Biochemist: The target is a response regulatory domain-containing protein from unclassified candidate division NC10, possibly just one domain of it: MSRILVLVVSDSQTEVRVLSEIVREQSGGEAVVVGAAGRGEQALSRALALRPHVILVNVDPAKDGDLEIIPRLRGLFVDVGIIALSAQEDAGLGEDARIGGADRTVAQGRVSTALAAAIREAARLARTRQRMADQSTLEQTS

The starting design is a 72-residue minibinder: MSFEEKLEEFLFGEEFDRDLLDELAAIAVSEGIDPSEVYSEMRRAFRERGIDPRAAQLYHIAFQMAVRRERQ

Where do they meet?

Structural biologist: Mainly where binder helix 4 lies against the target's helical stretch from T14 to Q26 and its Q108 to T113 segment, with target N58, D60 and L85 nearby. Every structure and outcome here is a computed prediction, not a laboratory measurement.

Biochemist: What outcome is expected from R54K+L58Y+I61A?

Structural biologist: All three sit in binder helix 4. R54 forms a salt bridge with target D60, L58 touches target E15, V18, L19 and Q108, and I61 meets target G109 and V111. Predicted binding improves greatly, making this variant the incumbent, our best so far.

K54 keeps the bridge. Y58 reaches target N58, L85 and V111, hydrogen-bonding to N58, while A61 nestles against target V111 and S112. Binder R68 gains a hydrogen bond to the target's S112 backbone, and binder Y59 loses one to its T14 backbone. A longer reach at 58 and less bulk at 61 may seat the helix better, though this variant cannot separate their effects.

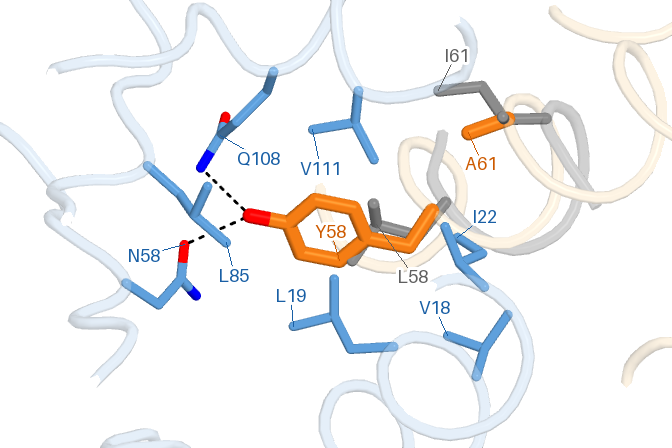
L58Y+I61A near target V18, N58, L85 and V111, with old side chains gray, new ones orange and target residues blue. Each close-up shows one of several predicted models, with close polar atoms joined by dashes; the description keeps to bonds found in a majority of the models.

Biochemist: How would R69K change engagement with the target?

Structural biologist: R69, in helix 4, makes a salt bridge with target E25. Predicted engagement is about the same, so the incumbent stays. The shorter lysine only grazes E25, suggesting that this bridge contributes little.

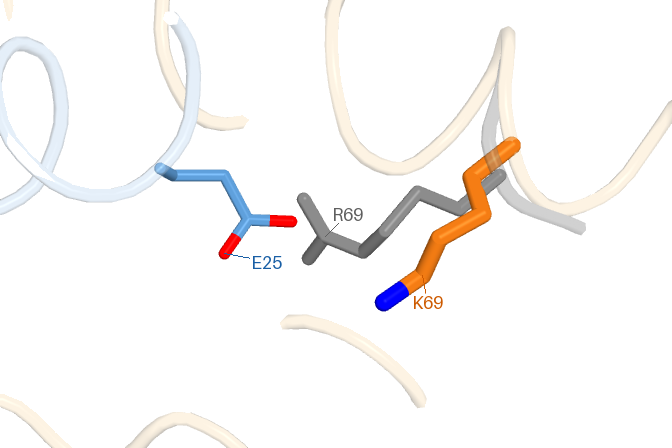
R69K beside target E25.

Biochemist: Should I worry that R43E might wreck binding?

Structural biologist: R43, in helix 3, has no lasting contact with the target. No, binding is predicted to improve, and R43E joins the incumbent. The glutamate makes no lasting contact either, so the contacts don't explain the gain.

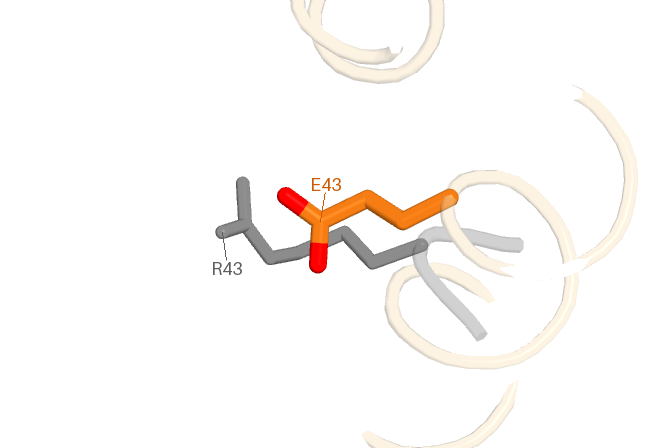
R43E, with no target residue close enough to draw.

Biochemist: What's the verdict on M65L?

Structural biologist: M65, in helix 4, lies against target I22, E25, Q26 and S112. The prediction is unfavorable: much weaker binding. Leucine misses Q26, and although binder Q57 gains a hydrogen bond to the target's G109 backbone, contacts with target T14, R17 and L85 are lost elsewhere. A branched side chain probably fits less well than flexible methionine.

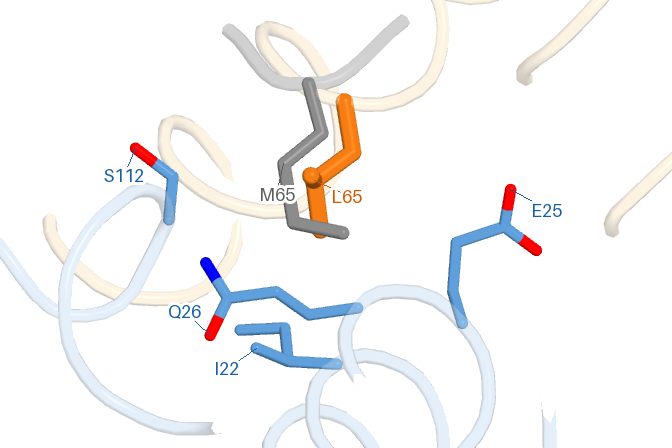
M65L among target I22, E25, Q26 and S112.

Biochemist: Is M65A predicted to make a worse binder than the incumbent?

Structural biologist: It trims that same methionine, and yes, predicted binding is far worse. Alanine only brushes target S112, and binder R68 loses its bond to that residue's backbone. New hydrogen bonds from binder Q57 and A61 apparently cannot repay the lost packing.

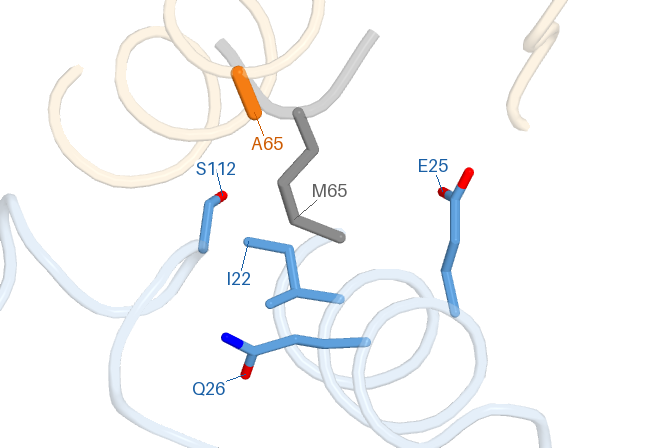
M65A with target I22, E25, Q26 and S112.

Biochemist: Is M65R favorable or unfavorable?

Structural biologist: Again it replaces the methionine resting on target I22 and its neighbors. The prediction is strongly unfavorable, so M65 stays. No reliable binding arrangement emerges, leaving no contacts to interpret, but a charge may be poorly tolerated against nonpolar I22.

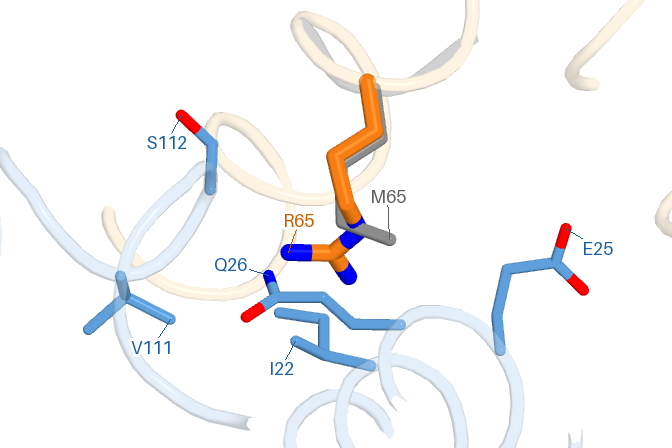
M65R laid onto the earlier design's pose, near target I22, E25, Q26, V111 and S112.

Biochemist: What should I expect from Q57I?

Structural biologist: Q57, in helix 4, hardly reaches target Q108. Binding is expected to improve, and this variant becomes the incumbent. Isoleucine settles against Q108, plausibly covering the nonpolar part of its side chain.

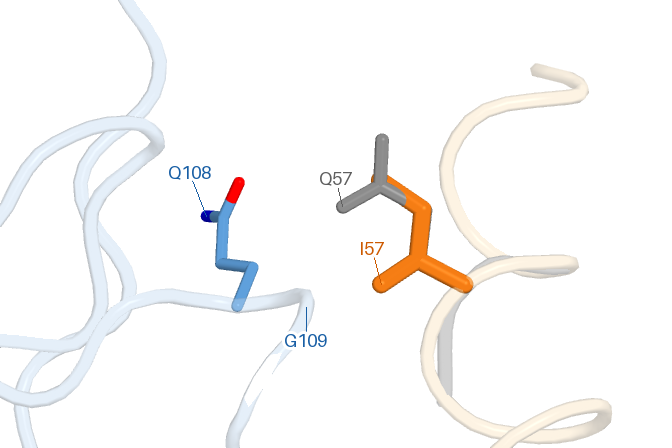
Q57I beside target Q108 and G109.

Biochemist: What would E15H+K54Y+Y59S do to engagement?

Structural biologist: Binder E15, in a loop, hydrogen-bonds through its backbone to target R17. K54 pairs with target D60, and Y59, also in helix 4, covers target T14 and V18. Modelled engagement weakens, so none is kept.

Y54 trades the salt bridge for contacts with target P61 and Q108, H15 loses hold, and S59 just skims target V18. Other contacts with target T14 and R17 also disappear. Loosening that patch may be the cost, but no single mutation can be blamed.

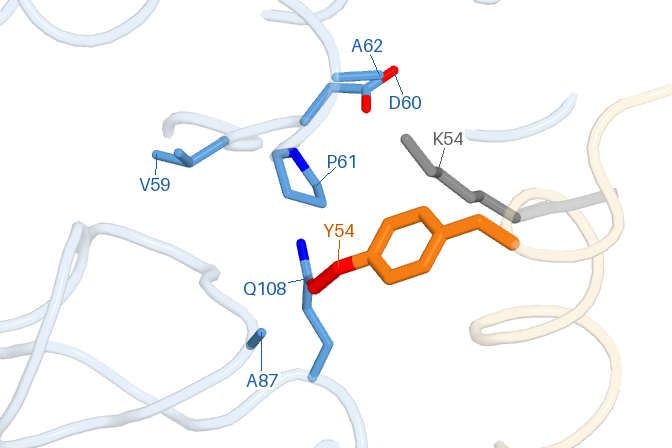
K54Y near target D60, P61 and Q108.

Biochemist: I'm worried A61I might wreck binding. Should I be?

Structural biologist: A61 sits against target V111 and S112. Yes, binding is predicted to worsen sharply, so alanine stays. Isoleucine adds contact with target I22, but binder Y58 loses target V111, M65 loses target Q26, and R68 loses its bond to the target's S112 backbone. The bulk probably props the helix away, which suggests I61A contributes to the earlier gain.

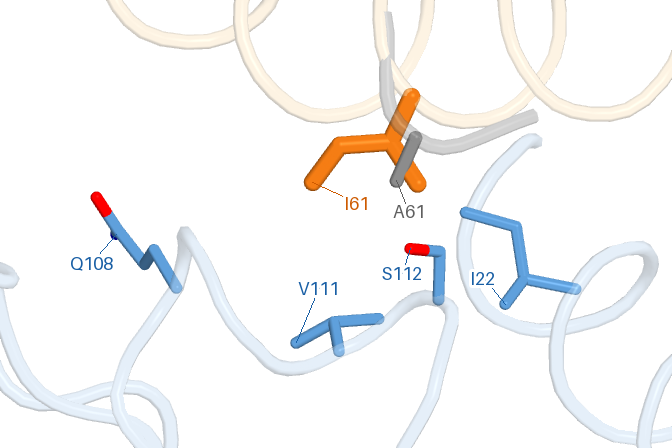
A61I among target I22, Q108, V111 and S112.

Biochemist: And the verdict on Y58S?

Structural biologist: In the incumbent, Y58 touches target E15, V18, L19, L85 and V111 and hydrogen-bonds to target N58 and Q108. Unfavorable: predicted binding is weaker, and tyrosine stays. Serine hydrogen-bonds to target E15 and still touches V18 and L19, but the binder shifts, making some new contacts while losing others at target T14 and R17. The ring's reach seems to hold the binder in position.

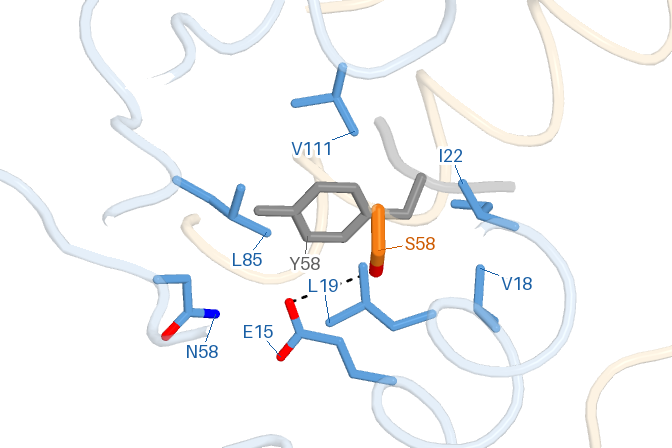
Y58S near target E15, V18, L19, N58 and L85.

Biochemist: Is the F46M variant expected to be a worse binder than the incumbent?

Structural biologist: F46, in helix 3, leans on target T14. No, it is predicted to bind about the same, and the incumbent stands. Methionine makes no stable contact, and binder E15 loses its bond to target R17, so both interactions seem dispensable here.

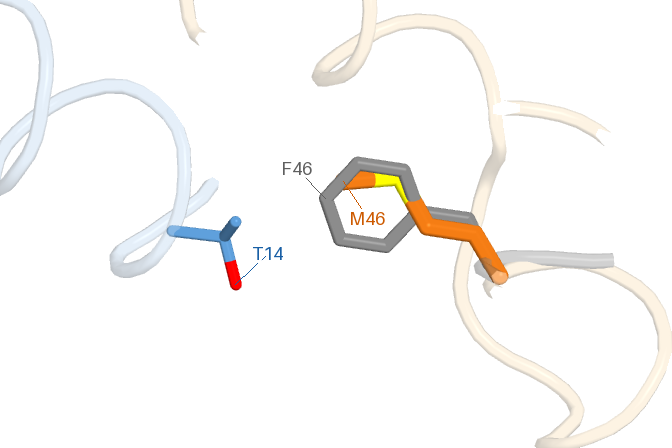
F46M beside target T14.

Biochemist: Would you call R18Y+A61S+R68N favorable or unfavorable?

Structural biologist: R18, in helix 2, bridges to target E25 but sits near the like charge of target R24. A61 touches target V111 and S112, and R68, in helix 4, hydrogen-bonds to that serine. The prediction is unfavorable, so all three are dropped.

Y18 hydrogen-bonds to target E21 and R24, and S61 to target S112, while N68 disengages. Bonds to target R17 appear, but binder Y58 loses its bond to target Q108, and binder A62 parts from target I22. The new polar contacts apparently don't offset the losses, though each mutation's share is unknown.

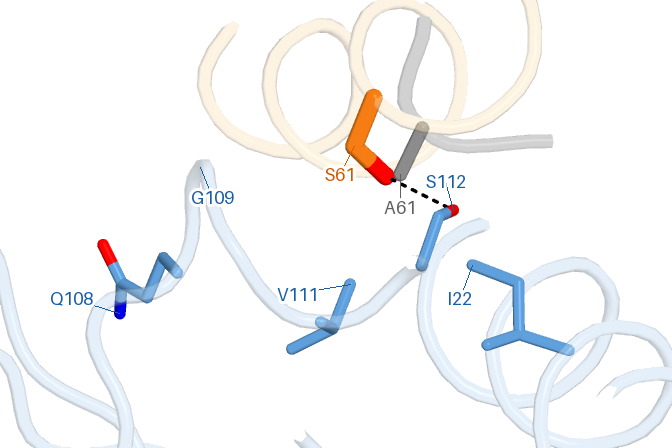
A61S near target I22, V111 and S112.

Biochemist: What is the expected outcome of E14A?

Structural biologist: E14, in a binder loop, only grazes target R17. Predicted binding is essentially unchanged, as is the incumbent. Alanine grazes R17 too, so the negative charge probably adds little.

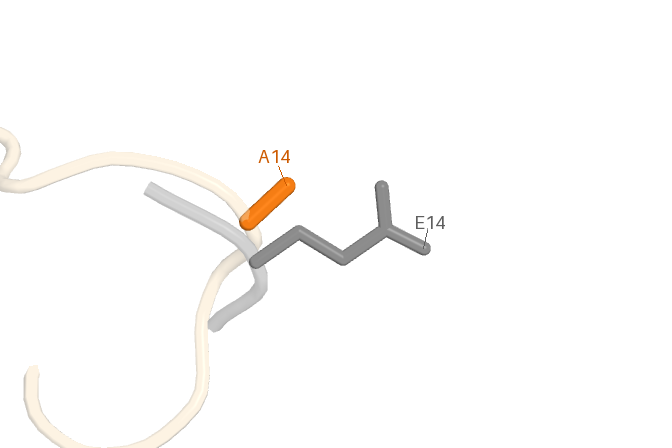
E14A, with no target residue near enough to show.

Biochemist: How would G13A affect engagement?

Structural biologist: G13, in the same loop, hydrogen-bonds through its backbone to target R17. Computed engagement stays about level, so glycine is retained. Alanine keeps the bond, presumably because it needs no particular side chain.

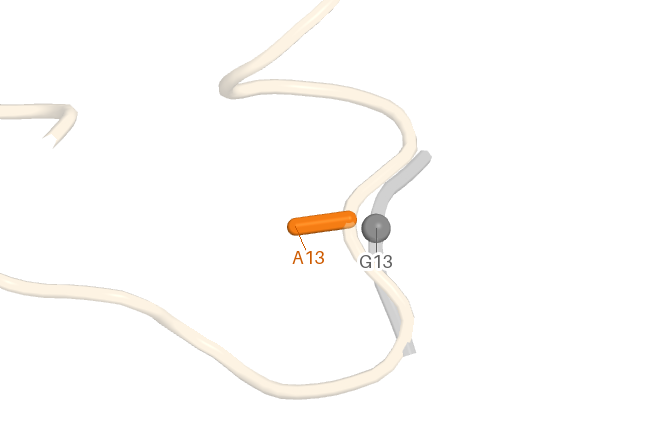
G13A, with no target residue within drawing distance.

Biochemist: Should I fear for binding with I57L+Y58M+A62I?

Structural biologist: Along helix 4, I57 touches target Q108, Y58 reaches from target V18 to N58 and L85, and A62 meets target I22. Yes, predicted binding is far worse, and the variant is discarded. It cannot be placed reliably on the target. Losing the ring while crowding position 62 could explain that, but the mutations aren't isolated.

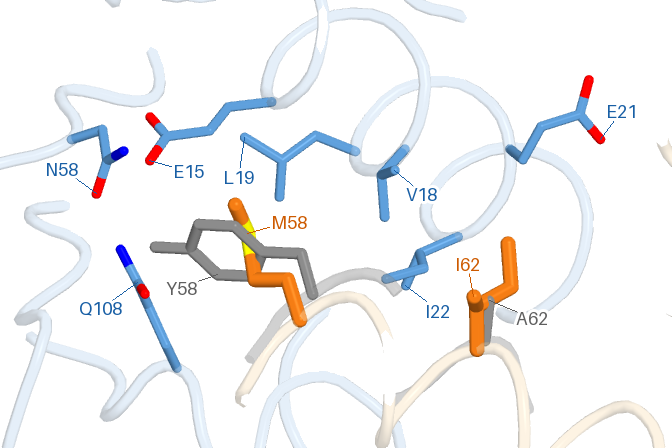
Y58M+A62I near target V18, L19, I22 and N58.

Biochemist: What's the binding verdict on F46L?

Structural biologist: This replaces the phenylalanine on target T14. Unfavorable: predicted binding is weaker, so F46 stays. Leucine has no steady contact, binder F16 loses target V18, and binder R18 is no longer near target R24. Methionine also loses T14 without penalty, so the cause may instead be how branched leucine packs within the binder.

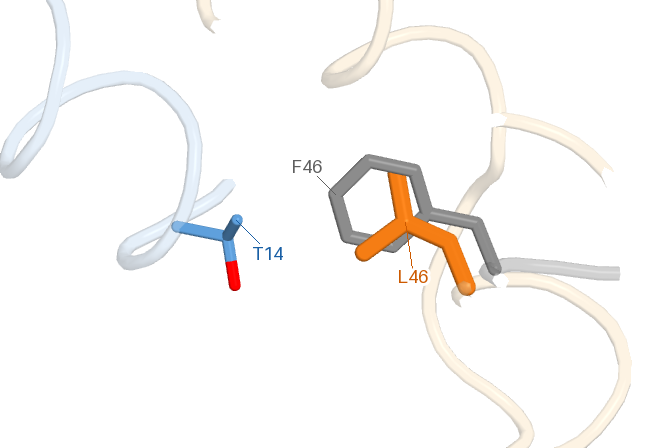
F46L next to target T14.

Biochemist: Is F10L+R68Y+R69Y predicted to bind worse than the incumbent?

Structural biologist: F10, in helix 1, brushes target R17, R68 hydrogen-bonds to target S112, and R69 pairs with target E25. Yes, it is predicted to bind far worse. L10 still brushes R17, Y69 rests on E25, and Y68 loses contact. Binder R18 gains a bridge to target E21, but binder Y59 and A61 lose target T14 and V111 respectively. Losing the S112 bonds is a plausible cause, although R68 is never mutated alone.

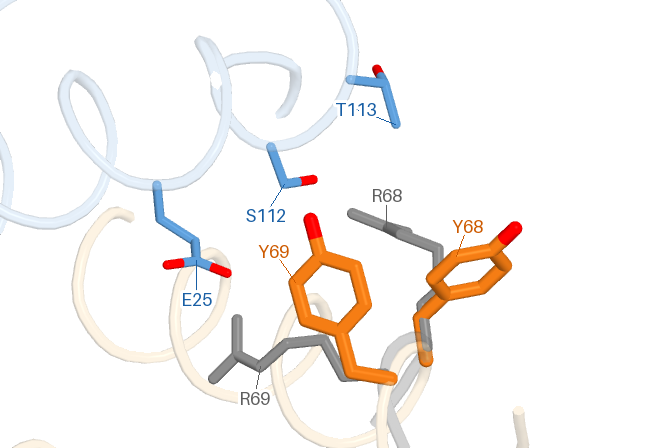
R68Y+R69Y near target E25, S112 and T113.

Biochemist: Which design is best overall?

Structural biologist: The one carrying R43E+R54K+Q57I+L58Y+I61A, with a confidently modelled interface and far better predicted binding than the start: MSFEEKLEEFLFGEEFDRDLLDELAAIAVSEGIDPSEVYSEMERAFRERGIDPKAAIYYHAAFQMAVRRERQ

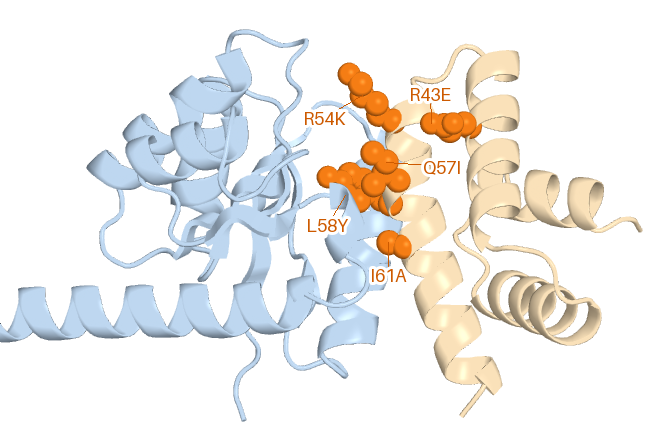
The whole final complex, with the target pale blue, the binder pale orange and side chains that differ from the start as orange spheres.

Biochemist: So what does this target want from a binder?

Structural biologist: The predictions favor a closely seated helix 4. That means tyrosine at 58, combining broad packing with hydrogen bonds to target N58 and Q108; small alanine at 61 against target V111 and S112; flexible methionine at 65 across target I22 and Q26; and nonpolar isoleucine at 57 on target Q108. They also favor glutamate at 43, for reasons the contacts don't reveal.

Binder K54, Y59, A62 and R68 look worth keeping, though that evidence comes from combined mutations. Binder positions 13, 14 and 69 tolerate the single substitutions tried, and 46 accepts methionine. The predictions argue against bulk at 61, serine at 58, leucine at 46, and leucine, alanine or arginine at 65.